User: The target is an HPr-rel-A system PqqD family protein from Burkholderiales.

Target sequence: MAHWQLNELAVLHWRQWQDEWVIFDESSGQTLVADALMAASLMALEEGALSLTELEAQVRDDLQWPASEMLAPRIVTGLEFLSGLGLVRAENP

Starting nanobody, numbered sequentially: QVQLVESGGGLVQAGGSLRLSCAASGFTFGILAMAWYRQAPGKEREWVAAILSGSGITRYADSVKGRFTISRDNAKNTVYLQMNSLKPEDTAVYYCNVRAVVSRRRTAAYWGQGTQVTVSA

In silico complex, binder last:
Amino acid sequence: MAHWQLNELAVLHWRQWQDEWVIFDESSGQTLVADALMAASLMALEEGALSLTELEAQVRDDLQWPASEMLAPRIVTGLEFLSGLGLVRAENP
Amino acid sequence: QVQLVESGGGLVQAGGSLRLSCAASGFTFGILAMAWYRQAPGKEREWVAAILSGSGITRYADSVKGRFTISRDNAKNTVYLQMNSLKPEDTAVYYCNVRAVVSRRRTAAYWGQGTQVTVSA
């Protein structure tokens, strides 16, 4: 089971702007705008590597996403985008 | 200091409408989601609807889909629940819930005091 994690060199700085977040990564110099889903995903990974199942559970609680509603595909889409930027990666234990 | 102020509850006849409001203040690091829950006497609190910050994605419990609409005024950090076609089974105390960032890497849930909605037959 793959675990997702922040890139080891990532150092994220968060600033709320309106109802979104502006996130700056010192290591890459990248800036991104995050909605609640992406913000919750990145905050969860700042605590350490998580399987997709663990990440989904934490994000679901943080967003008050009902258990009956699918969330995982949205999380995967966000993780793949972040992976393309080099901010996160999948790692097999 | 964090505050949630709910309003808009009351007594209404079946088929009627009410609009609930919840004004949120004192949140420093941002709100992730705002939601409504309800609890009828002798029953567990149940989730009703939620709206996400940023995207504005809404979700509804099956029991209220098509009748209730959640919305948010971002300038006021206020969430609304428009309740149409009310039924006696909608009778409950309605609670505002906010999930917010409280520090780096930490989130917390906050609850309002509740507002009573009573739907008479």

Model: Nothing here is measured, and all structures and outcomes are a model's predictions.

User: I'm worried that Leu52Phe with Ile57Leu in the nanobody's CDR2 might wreck binding. Should I be?

Model: No, the pair is predicted to enhance it and becomes the incumbent. Phe52 keeps the old leucine's contact with target Trp65 but loses Leu63. Leu57 settles against target Trp65 and Arg74, which isoleucine only grazed. Better cover of the tryptophan's broad ring may help, though neither mutation can be credited alone.

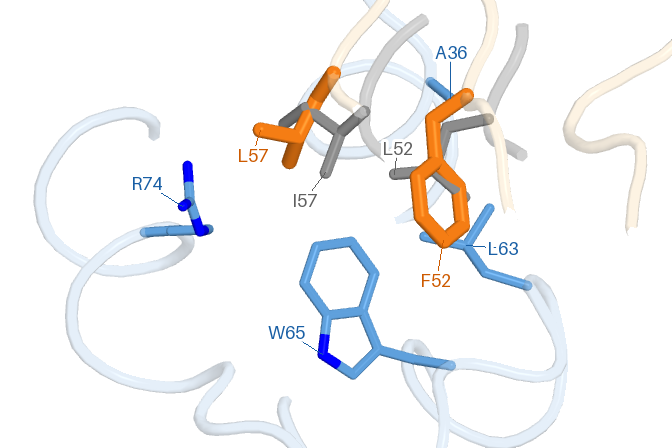
Leu52Phe and Ile57Leu near target Leu63, Trp65 and Arg74, with old side chains gray, new ones orange and target residues blue. These views use one predicted model apiece and draw its polar contacts as dashes; the text goes by what most predictions agree on, which may be fewer bonds.

User: What's your best estimate of whether Ala109Met in CDR3 strengthens, weakens or preserves binding?

Model: It weakens it greatly, by this estimate, so the incumbent stays. Methionine presses against target Gln64, which alanine only brushed. The binder's Asn97 loses its hydrogen bond to Gln64, and its Arg105 loses a salt bridge to target Glu46. The extra bulk may displace the loop.

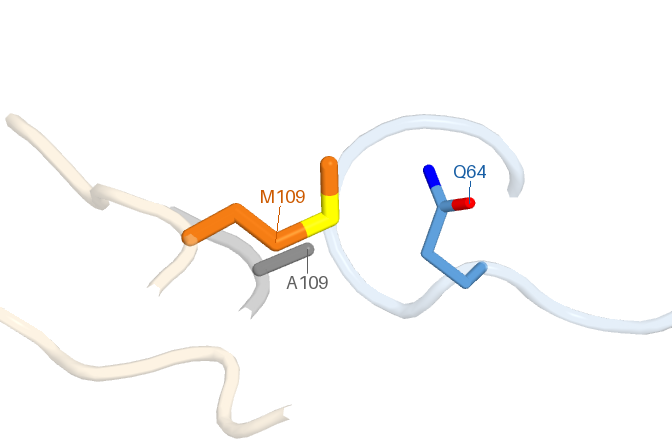
Ala109Met beside target Gln64.

User: Is Ala109Ser tolerated without loss of affinity?

Model: Yes, predicted affinity even improves, making this the incumbent. Like alanine, serine hardly reaches target Gln64. The binder's Asn97 again loses its hydrogen bond, so that bond seems dispensable. A small polar group may suit this spot, but the contacts don't explain the gain.

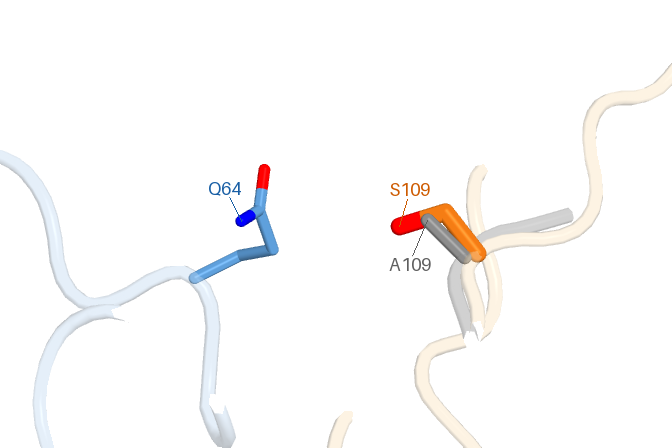
Ala109Ser beside target Gln64.

User: Should I worry about Ala33Ser in CDR1?

Model: No, it seems to leave predicted binding about the same, and it isn't kept. Alanine skims target Leu63, whereas serine hydrogen-bonds to its backbone. The new bond may only repay the cost of taking a hydroxyl out of water.

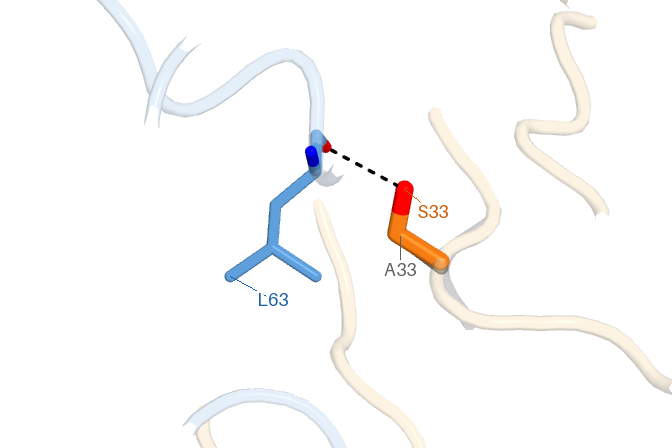
Ala33Ser beside target Leu63.

User: Does Leu32Met in CDR1 strengthen, weaken or preserve binding?

Model: It weakens it sharply, by this estimate, and is dropped. Leucine nestles among target Trp21, Ala36 and Leu63. Methionine trades Ala36 for Ala40 and Met43, while the binder's Ser53 and Val101 lose contact with Trp21. This hydrophobic patch apparently cares about shape as well as greasiness.

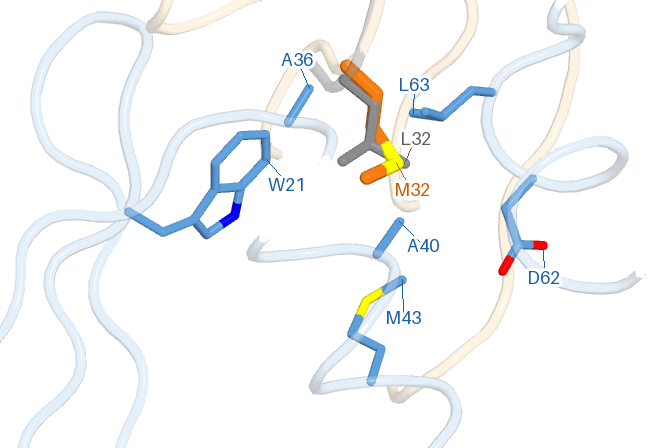
Leu32Met among target Trp21, Ala36, Ala40, Met43 and Leu63.

User: Is Gly54Arg in CDR2 tolerated?

Model: No, predicted affinity falls steeply, and glycine stays. Its backbone hydrogen-bonds to target Asp19, including to that residue's own backbone. Arginine might seem a natural partner for aspartate, but the variant has no reliable docking position. There is probably too little room.

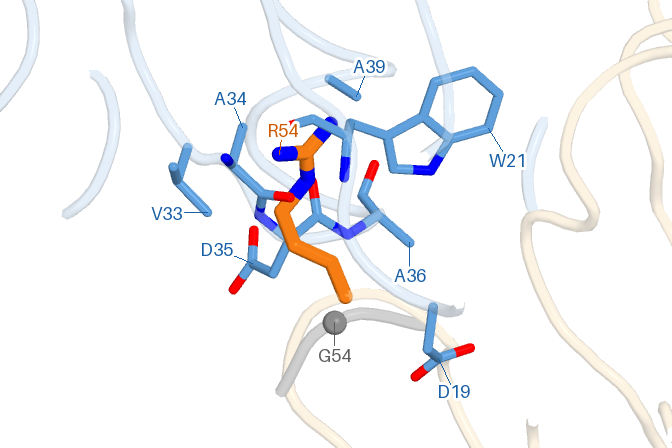
Gly54Arg overlaid on the earlier pose, near target Asp19, Trp21 and Asp35.

User: Could Phe29Ser in CDR1 wreck binding?

Model: No, it should enhance it, by prediction, and it becomes the incumbent. Phenylalanine only grazes target Gln16 and Trp21, and serine only Gln16. A backbone hydrogen bond to Gln16 shifts from the binder's Ile31 to Gly30, so shedding an underused ring may let the loop resettle.

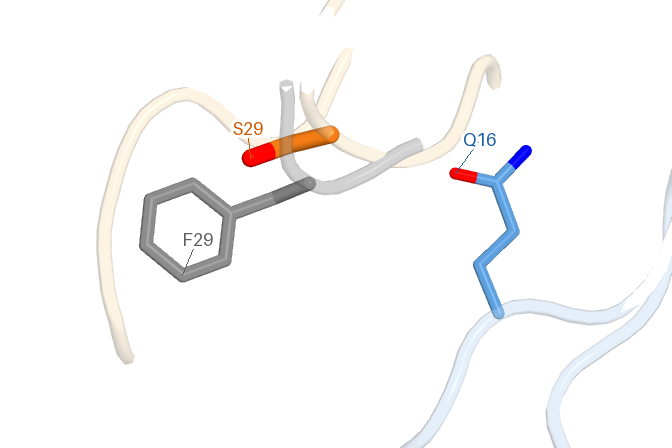
Phe29Ser beside target Gln16.

User: What's your estimate for Gly30Leu, next door?

Model: Binding weakens, by this estimate, so the incumbent stands. Leucine keeps glycine's backbone hydrogen bond to target Gln16 and adds contact with Gln16, Asp19, Glu20 and Trp21. That mostly polar surface may be a poor home for a greasy side chain, or the loop may need glycine's flexibility.

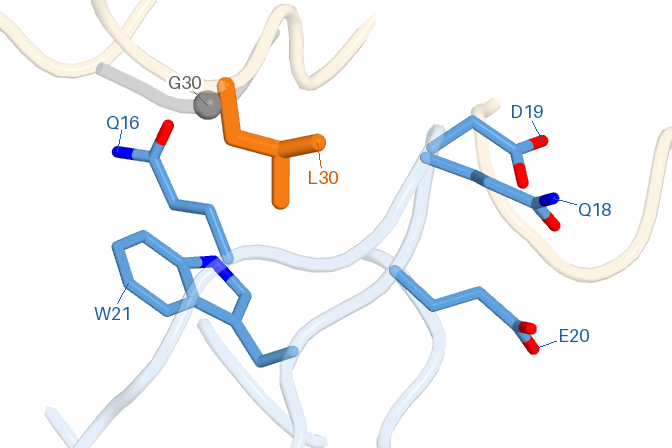
Gly30Leu near target Gln16, Asp19, Glu20 and Trp21.

User: Is reverting CDR2 with Phe52Leu and Leu57Ile tolerated?

Model: No, much of the predicted affinity is lost, so Phe52 and Leu57 stay. Leu52 touches target Leu63 and Trp65 just as phenylalanine does in the incumbent, but Ile57 keeps only Arg74 and lets go of Trp65. That again suggests covering the tryptophan matters, without separating the two mutations.

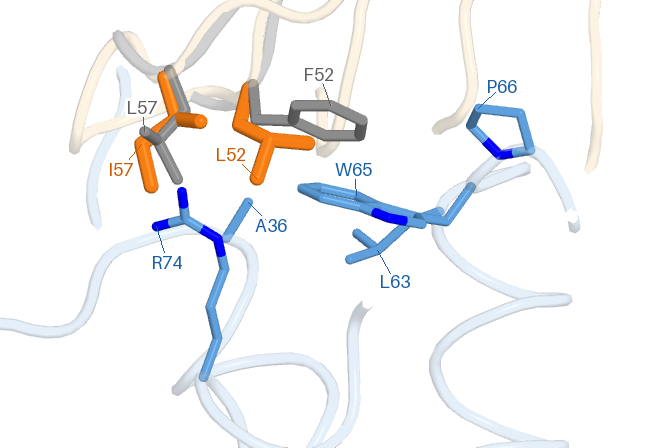
Phe52Leu and Leu57Ile near target Leu63, Trp65 and Arg74.

User: I'm worried about Thr28Leu with Leu32Ile in CDR1. Should I be?

Model: Yes, binding is predicted to worsen greatly, and neither is kept. Thr28 only skims target Gln16, while Leu32 lies against Trp21, Ala36 and Leu63. The variant can't be placed with confidence. Isoleucine's branch near the backbone may fit that patch badly, but Thr28Leu could also be responsible.

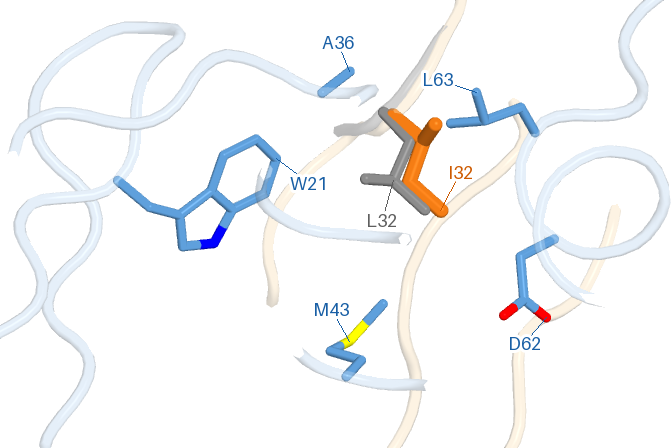
Leu32Ile overlaid on the earlier pose, near target Trp21, Ala36 and Leu63.

User: Would Gly54Ser strengthen, weaken or preserve binding?

Model: It weakens it severely, by this estimate, and is discarded. Glycine's backbone bonds to target Asp19 give way to an uncertain pose. Serine is small and uncharged, so arginine's length and charge are unlikely to be the whole problem here.

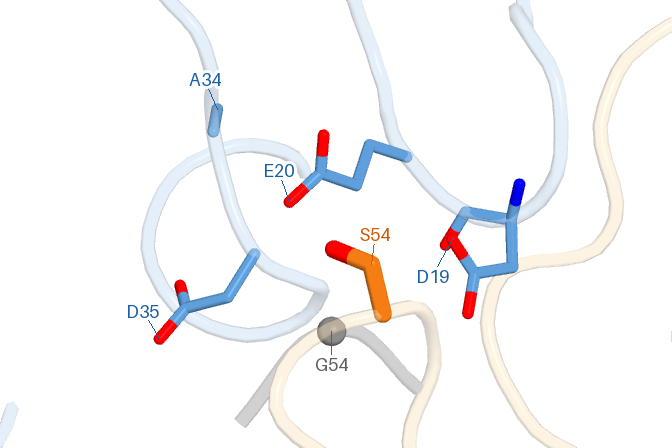
Gly54Ser near target Asp19, Glu20, Ala34 and Asp35.

User: Is Asn97His, at the base of CDR3, tolerated?

Model: Yes, and predicted affinity improves, giving a new incumbent. Asparagine no longer has a steady target contact, whereas histidine rests against target Gln64. Its larger, still polar ring plausibly bridges the gap, although the binder's Gly30 loses its bond to target Gln16.

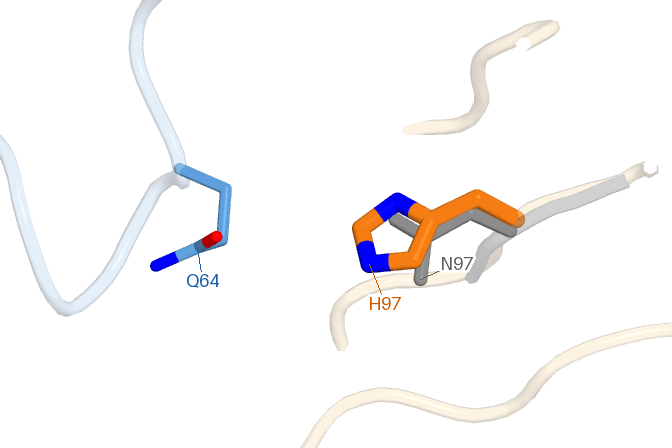
Asn97His beside target Gln64.

User: Should I fear for binding with Leu32Phe?

Model: Yes, it is predicted to worsen drastically, so leucine stays. No dependable pose emerges to replace its contacts with target Trp21, Ala36 and Leu63. A rigid ring probably overfills the space, consistent with the shape preference that methionine suggests.

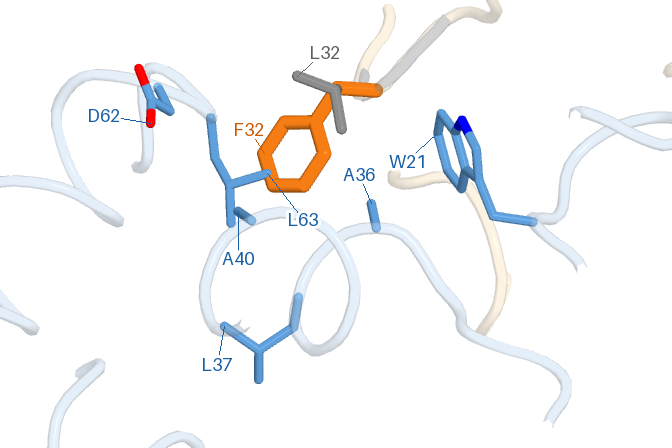
Leu32Phe overlaid on the earlier pose, near target Trp21, Ala36 and Leu63.

User: What's your best estimate for Phe52Arg?

Model: Binding weakens greatly, by this estimate, and the incumbent holds. Phenylalanine lies against target Trp65, while the arginine variant finds no convincing placement. Arginine can stack on tryptophan, but burying a charge in this hydrophobic neighborhood likely costs too much.

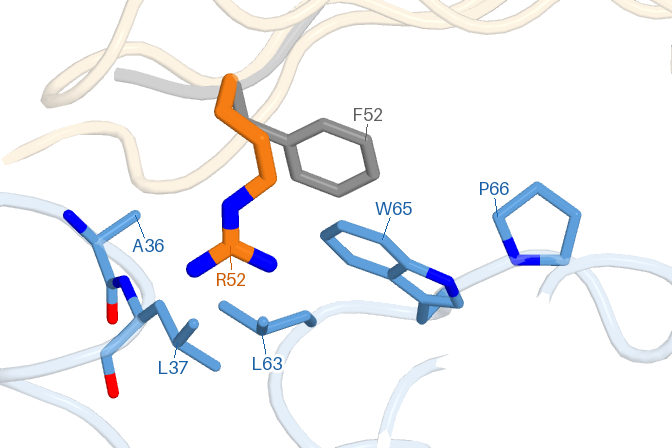
Phe52Arg overlaid on the earlier pose, near target Leu37, Leu63 and Trp65.

User: Is Phe52Leu tolerated together with Arg105Tyr in CDR3?

Model: No, predicted affinity drops, and the pair is set aside. Leu52 retains target Trp65 and adds Leu63. Tyr105 still touches target Glu46 but gives up arginine's salt bridge to it and the contact with Glu47. The binder's Arg99 also loses its salt bridge to target Asp61. Weaker charge pairing is a plausible cause, though either mutation could contribute.

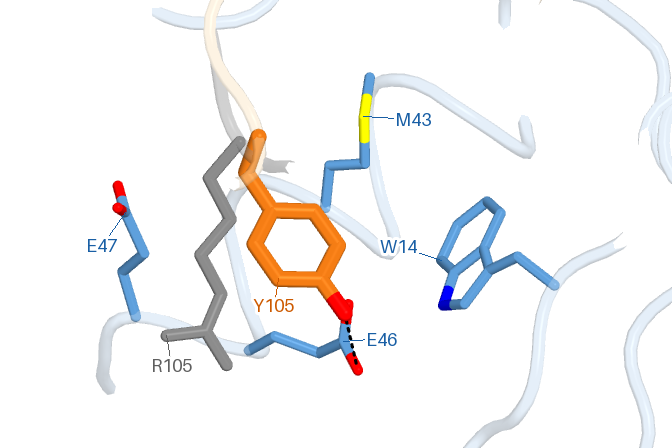
Arg105Tyr near target Met43, Glu46 and Glu47.

User: Might Gly54Ala wreck binding?

Model: Yes, binding is predicted to be far worse, so glycine remains. One added methyl group leaves the pose unresolved, where glycine bonds to target Asp19. Either no side chain fits, or the turn needs backbone angles that only glycine adopts easily.

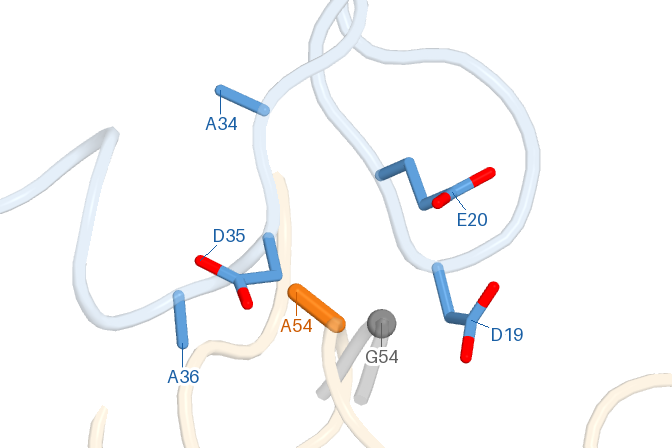
Gly54Ala overlaid on the earlier pose, near target Asp19, Ala34 and Asp35.

User: Does Ser55Thr in CDR2 strengthen, weaken or preserve binding?

Model: It weakens it, by this estimate, and isn't carried forward. Both residues sit against target Asp35. Farther off, the binder's Ser29 loses a backbone hydrogen bond to target Trp21, while its Gly30 regains one to Gln16. The extra methyl may nudge the binder, but the local contacts give no explanation.

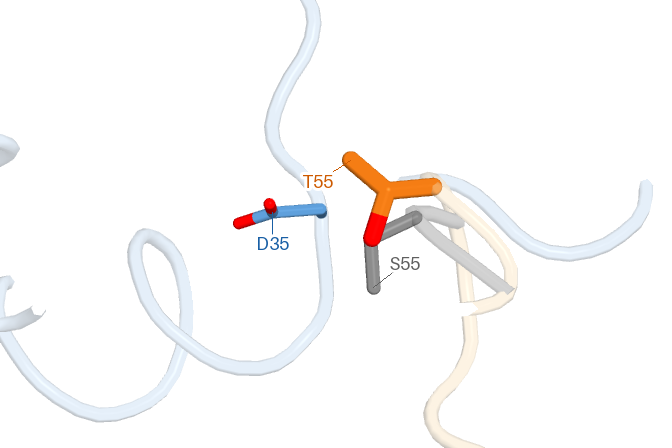
Ser55Thr beside target Asp35.

User: Is Ala33Gly tolerated without loss of affinity?

Model: No, predicted affinity declines, so alanine stays. Its light touch on target Leu63 disappears, as do the binder's bonds from Ser29 to target Trp21 and from Arg104 to target Leu12 and Glu46. Since serine is tolerated here, a small side chain may steady a backbone that glycine loosens.

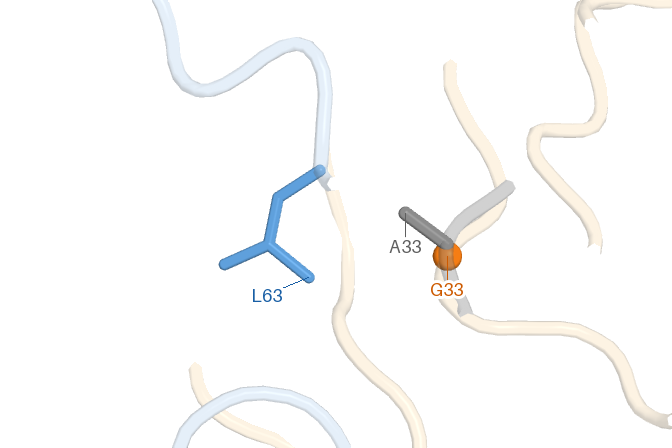
Ala33Gly near target Leu63.

User: Should I worry about Gly54Ser now that the incumbent carries His97?

Model: Yes, binding is again predicted to worsen greatly, and the incumbent is unchanged. Glycine's hydrogen bonds to target Asp19 are once more replaced by an unreliable pose, so the CDR3 change doesn't appear to relax this constraint.

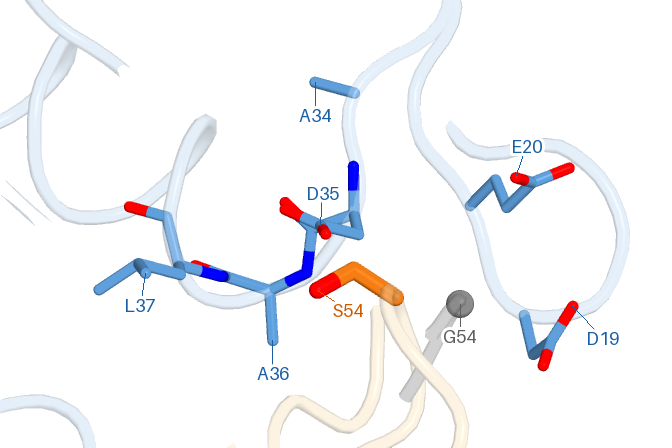
Gly54Ser overlaid on the earlier pose, near target Asp19, Glu20 and Asp35.

User: Which design is best overall, and what does this target want?

Model: The incumbent from round 12, with Phe29Ser, Leu52Phe, Ile57Leu, Asn97His and Ala109Ser. It is predicted to bind far better than the start, with a confidently modelled interface.

Final sequence: QVQLVESGGGLVQAGGSLRLSCAASGFTSGILAMAWYRQAPGKEREWVAAIFSGSGLTRYADSVKGRFTISRDNAKNTVYLQMNSLKPEDTAVYYCHVRAVVSRRRTASYWGQGTQVTVSA

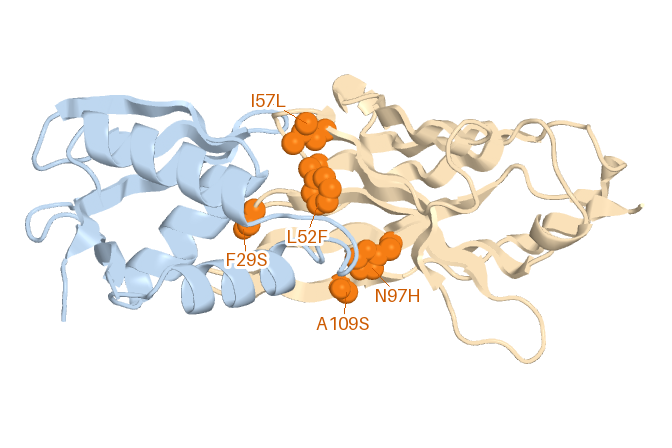
The final complex, with the target pale blue, the binder pale orange and side chains that differ from the start as orange spheres.

The predictions favor closely fitted hydrophobic contacts: the binder's Leu32 among target Trp21, Ala36 and Leu63, and its Phe52 and Leu57 together on target Trp65. They strongly favor glycine at binder position 54, with its backbone bonded to target Asp19.

The favored design also meets the target's acids with arginines: Arg59 pairs with Glu69, Arg99 with Asp61, and Arg104 and Arg105 with Glu46, though none is tested alone. Elsewhere on the binder, the predictions prefer histidine at 97 against target Gln64, serine at 29, 55 and 109, glycine at 30, and alanine or serine at 33.

They argue against any side chain at 54, a longer or aromatic one at 32, arginine at 52, glycine at 33, and added bulk at 30, 55 or 109, even when that bulk touches more of the target.